# Nanobody substitutions against a DsrE/DsrF-like family protein

The target was a DsrE/DsrF-like family protein: MTWRLLLHLAGPGTEPFPDVATALQVARNAHERMSDTIVEVIVQGPSVSQLAADGKHAPDIAALHGIPGICITACANSLHAAGLAPDALVEGVAVVPAAIAHLAQRQHDGAAYVRL

The starting nanobody was: QVQLVESGGGLVQAGGSLRLSCAASGSDLHGWTRGWYRQAPGKQRELVAAISSRGRTYYADSVKGRFTISRGNAKNTVYLQMNSLSVEDTAVYYCAAGPYWSPRAWSIPELYDYWGQGTQVTVSS

Structure prediction before any mutation:
Amino acid sequence: MTWRLLLHLAGPGTEPFPDVATALQVARNAHERMSDTIVEVIVQGPSVSQLAADGKHAPDIAALHGIPGICITACANSLHAAGLAPDALVEGVAVVPAAIAHLAQRQHDGAAYVRL
Amino acid sequence: QVQLVESGGGLVQAGGSLRLSCAASGSDLHGWTRGWYRQAPGKQRELVAAISSRGRTYYADSVKGRFTISRGNAKNTVYLQMNSLSVEDTAVYYCAAGPYWSPRAWSIPELYDYWGQGTQVTVSS
């Protein structure tokens, strides 16, 4: 049975709060340890800037290309607030209009939710 | 709300061609994979072709060399050009969109969030 896990990264992305690298490591660990899991990392707030193609996390995000069942999604409202165009993101980062609405719909459809 | 609408289906003779279109409205699907699935009577939906936001493509073996998936100028419409059609291509064709970027994920229908209502393609001998 396949099930979805939502990992919500909504903090500032600076110590002591988790950043994108931490969220991706948690996603990989969950995917490896829980059979039949589809993992979606949803990034909202200031941490969306860490999804930039010219940023230090770009190689870690690009590595998801080889891992079916893990994806990363950015909030368009947060990108707008950060002044970051969707085309400036690492290839493969999906964009949704509003993270909260996306998370609500996913949970309505039966996904598990964890705030990081 | 995102809505996907297929068009371009119909009746065609074997050896003929059709071009299917899938228009997306309601949201920018940047970063999302777009795919075409088909379902013949009594069979499960199967992936026909997929295209990533950056233009990377994938095709089922049964359609390679005959079908071409592409994105439109504004990247809100995807197309499926279907050449050298045979009766085995008869099916309802659905377009779909999902956030999963890995090609290994593209054949997993549960990973697509949005689906069109389908367009019938019928190939007569």

All structures and binding effects here were predicted, and none was measured in an experiment.

## CDR3 at the target's strands and R106

The first step was Y100N in the binder's CDR3 (numbering is sequential along each chain). Y100 lay against target I38, G69, I70 and C71 and hydrogen-bonded to target R4. Bearing this substitution, the binder was predicted to bind less strongly than the start. It could not be placed reliably, perhaps because a short amide covers this largely nonpolar patch poorly.

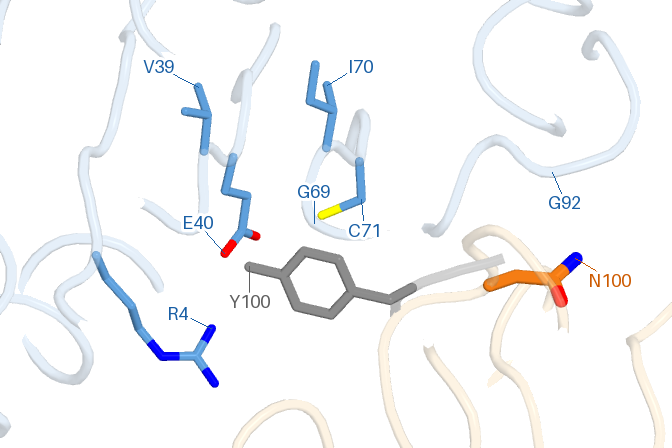
Y100N overlaid on the earlier pose near target R4, I70 and C71, with the old side chain gray, the new one orange and target residues blue. Only one of the repeated predictions is pictured each time, with dashes for its possible hydrogen bonds; a bond that most other predictions lack is treated as absent in the text.

Y100A cut the same ring back to a methyl group. It amounted to a downgrade in predicted binding, again without a dependable pose. Alanine is nonpolar, but was probably too small to span target I38 and C71.

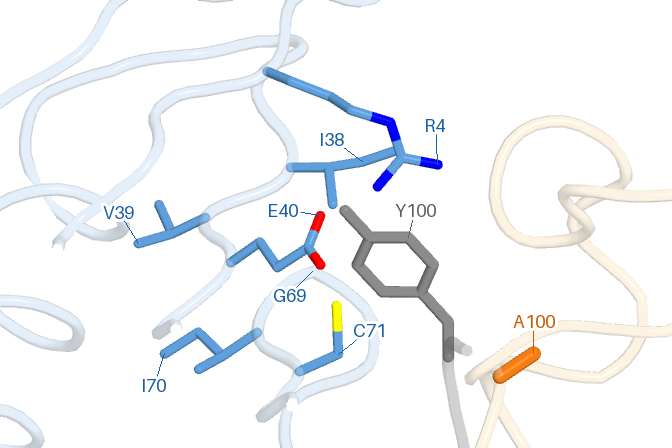
Y100A beside target R4, I38, I70 and C71.

D113E lengthened the binder's acidic partner in a salt bridge with target R106. In the model, this variant performed worse than the start. No clear binding geometry emerged, but the charge was conserved, so reach or shape presumably mattered.

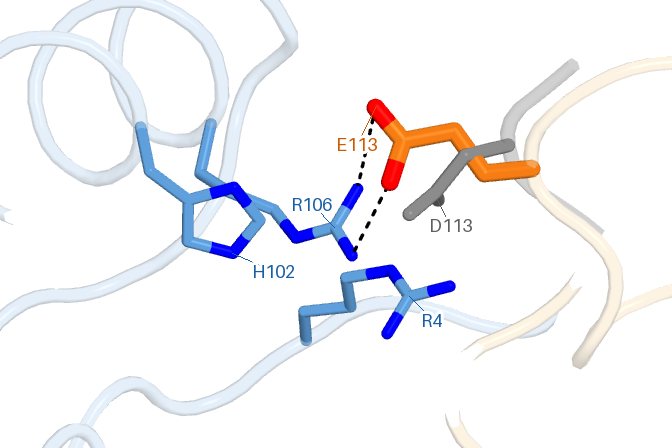
D113E with target R4, H102 and R106.

Y100E put a carboxylate where the binder's tyrosine had met target R4 and the I38 patch. With it, the modelled grip was worse, and the start remained the best design so far. The pose was uncertain; any attraction to R4 may have been outweighed by losing the ring and pressing a charge against nonpolar surface.

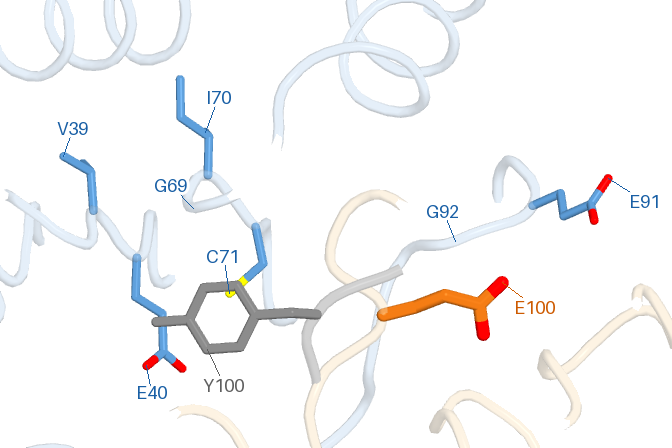
Y100E overlaid on the earlier pose near target E40, I70 and C71.

## The aromatic pair and its neighbours

The next step combined R54N in CDR2 with Y100F and W101F. Binder R54 had hydrogen-bonded to the target's L89 backbone and touched E91, Y100 had occupied the I38 patch, and W101 had rested on target H65, E91 and G92. Bearing all three, the binder was predicted to bind more strongly, and they were carried forward.

N54 kept only the E91 contact, F100 covered I38, I70 and C71 without the bond to R4, and F101 touched H65 and G92. Binder P103 also eased away from target H65. These lost contacts did not explain the gain, and this step alone could not divide the credit.

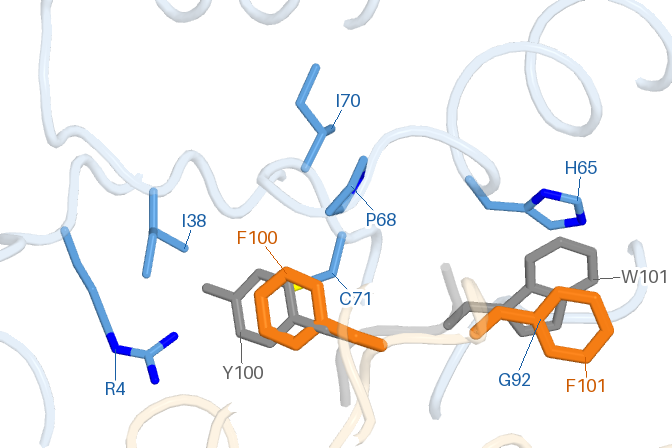
Y100F and W101F among target I38, H65, I70, C71 and G92.

S102V placed a branched side chain at a binder serine that now sat against target P68. It proved a large downgrade in computed binding from the best design so far. No convincing complex resulted; valine may have crowded the loop or removed a useful hydroxyl.

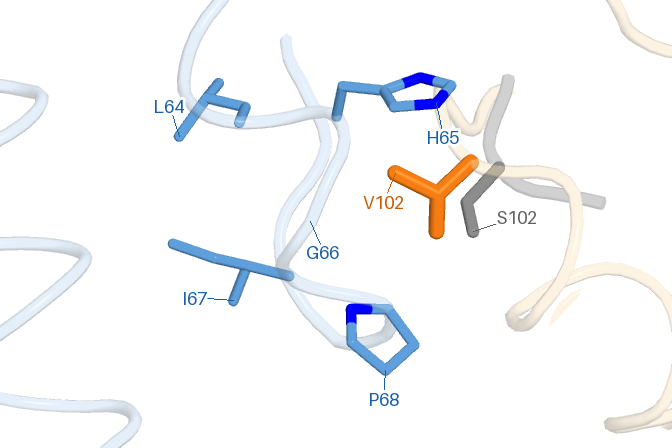
S102V beside target H65, G66 and P68.

F100Y restored the hydroxyl to the binder ring lying on target I38, I70 and C71. Against the target, this variant was predicted to perform far worse than the best design so far, and its placement was unreliable. This isolated a preference for phenylalanine, at least alongside N54 and F101, plausibly because the hydroxyl was costly to bury.

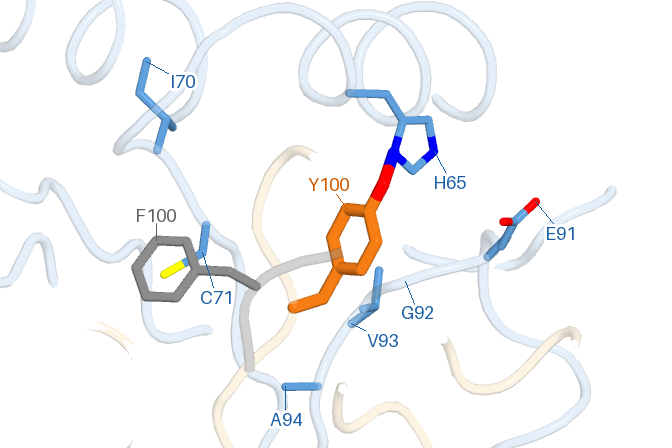
F100Y with target H65, I70, C71 and G92.

## The CDR3 base facing H102 and R106

D113Y replaced a binder aspartate that by now formed salt bridges with both target R4 and R106. With it, the binder gripped better in the model and became the best design so far. Y113 hydrogen-bonded to target E40 and lay against E40, H102 and R106, while binder R104 gained a hydrogen bond to the target's G66 backbone. A broad ring with a polar tip probably suited this mixed-charge surface better than either acid.

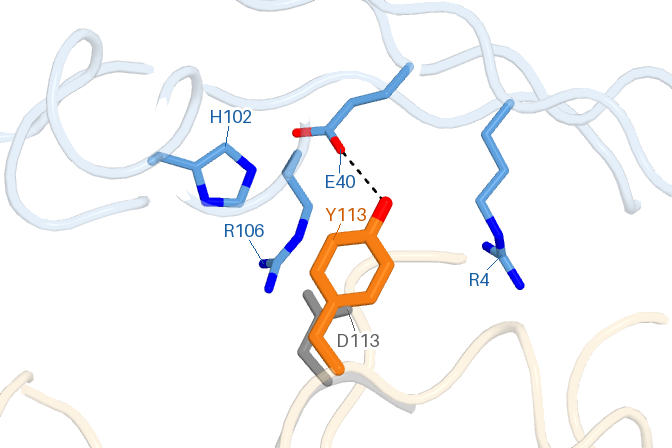
D113Y among target R4, E40, H102 and R106.

## CDR3 along H65 to C71

P103A removed a binder proline that only grazed target H65. Bearing alanine there, the binder was expected to bind far less strongly than the best design so far, and no pose could be trusted. So faint a contact hardly explained this; proline may instead have held the loop in shape.

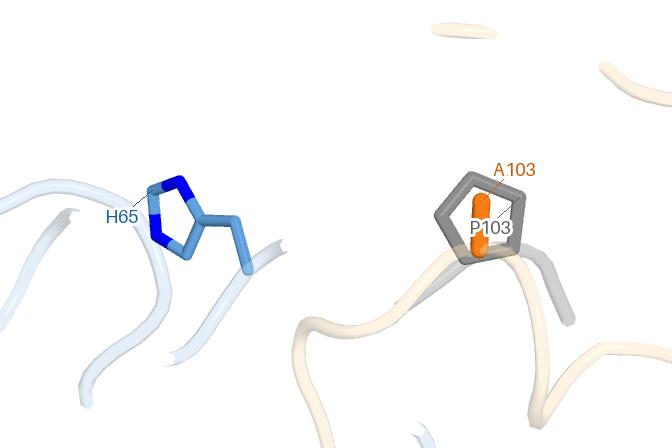
P103A overlaid on the earlier pose beside target H65.

A105M enlarged a small binder residue resting on target P68. This counted as a large downgrade in predicted binding. The complex was poorly defined, and a likely reading is that methionine lacked room.

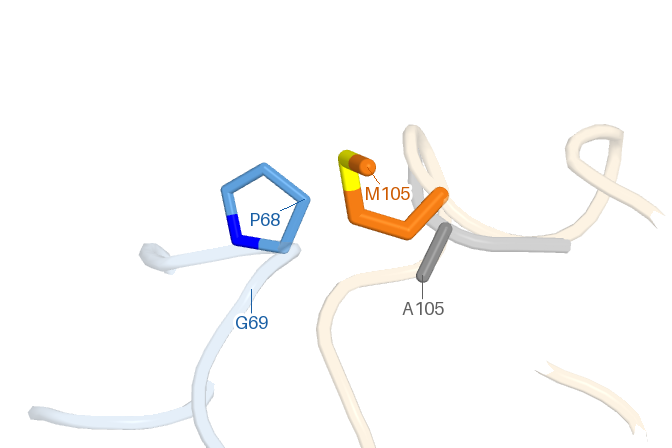
A105M overlaid on the earlier pose near target P68 and G69.

R104Y exchanged the binder arginine that touched target P68 and bonded to the G66 backbone. The variant's computed performance fell far below the best design so far. It found no settled placement, possibly because a rigid ring could not mimic arginine's flexible reach.

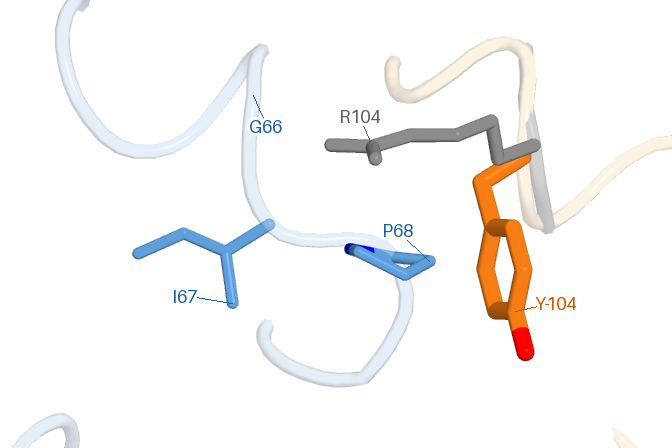
R104Y overlaid on the earlier pose by target G66, I67 and P68.

P99L, E110N and Y113N came together. Binder P99 had touched target C71, the E110 backbone had bonded to target R4, and Y113 had engaged target E40, H102 and R106. With these substitutions, the predicted grip was far worse and the pose unresolved. Losing the tyrosine's packing or the proline's rigidity could have contributed, but neither was isolated.

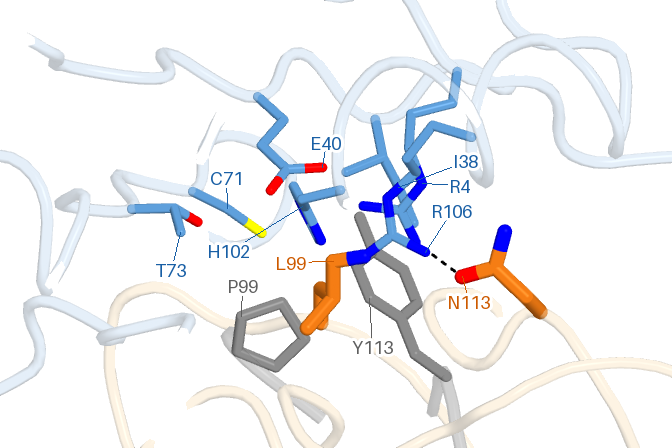
P99L and Y113N with target E40, C71, H102 and R106.

Another step joined P99Y, at the binder's contact with target C71, to R104H and A105F, both at target P68, with R104 also bonded to G66. Bearing this set, the binder was predicted to bind far less strongly, so the D113Y design stayed in place. No reliable pose emerged. The added rings may have crowded the loop, though none could be singled out.

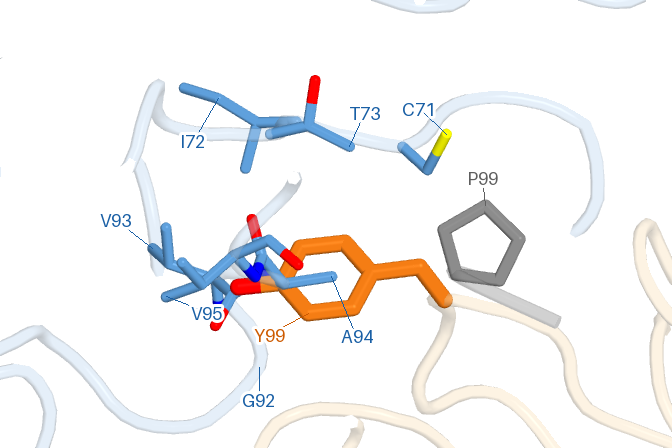
P99Y overlaid on the earlier pose near target C71, T73 and A94.

## Small residues within CDR3

G98T added a side chain just before binder P99, where glycine had made no persistent target contact. It came out as a large upgrade in predicted binding and was kept. T98 had no lasting partner on the target either, so contacts did not explain the gain. Threonine may have restricted the backbone and steadied CDR3.

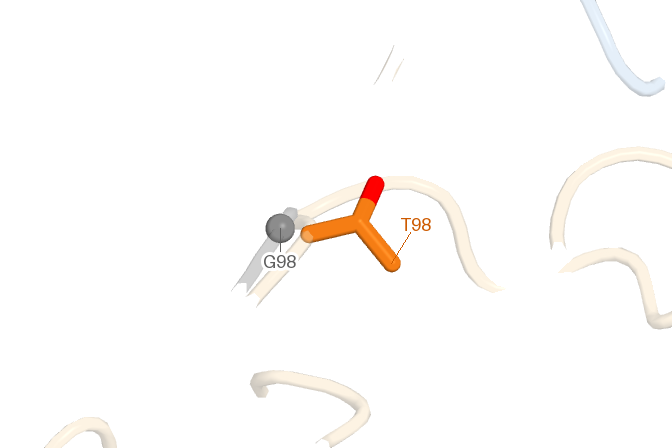
G98T in the binder, with no target residue close enough to be drawn.

S102G stripped the side chain from the binder serine against target P68. In the model, this variant performed far worse than the best design so far and had no well-defined pose. Since valine also lost, serine may have offered a useful combination of small size, polarity and backbone restraint.

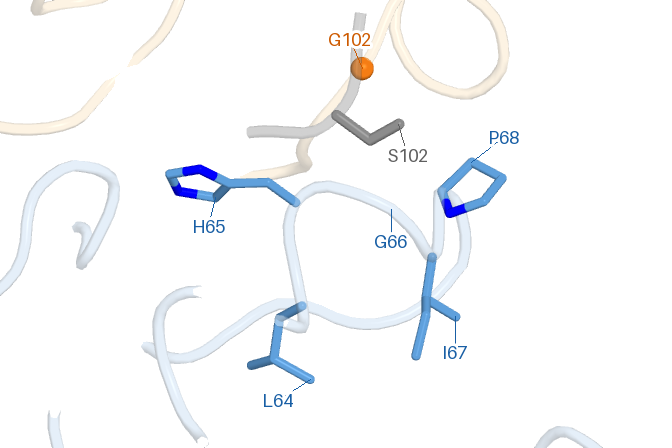
S102G beside target H65, G66 and P68.

## The whole interface

The best design overall carried R54N, G98T, Y100F, W101F and D113Y. Its predicted binding was far better than the start's, and its interface was modelled with confidence.

Its sequence was: QVQLVESGGGLVQAGGSLRLSCAASGSDLHGWTRGWYRQAPGKQRELVAAISSNGRTYYADSVKGRFTISRGNAKNTVYLQMNSLSVEDTAVYYCAATPFFSPRAWSIPELYYYWGQGTQVTVSS

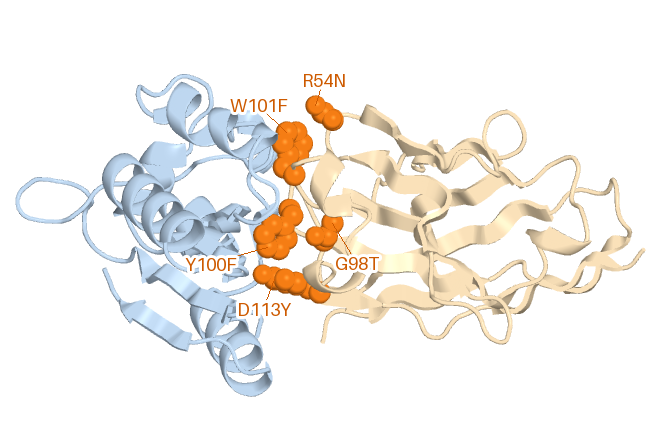
The final complex, with the target pale blue, the binder pale orange and side chains that differ from the start as orange spheres.

The predictions favored an interface carried mainly by CDR3: F100 on target I38, I70 and C71, and Y113 against target E40, H102 and R106. Binder F101 on target H65 and G92, and N54 on target E91, fitted this arrangement but were never tested alone. In CDR1, H30 and W32 hydrogen-bonded to the target's V95 backbone and were never varied.

The model also preferred threonine at binder position 98 and proline at 103, probably for loop shape, with serine at 102, arginine at 104 and alanine at 105 around target P68. It disfavored small or polar replacements for the ring at 100, glutamate at 113, glycine or valine at 102, tyrosine at 104 and extra bulk at 105.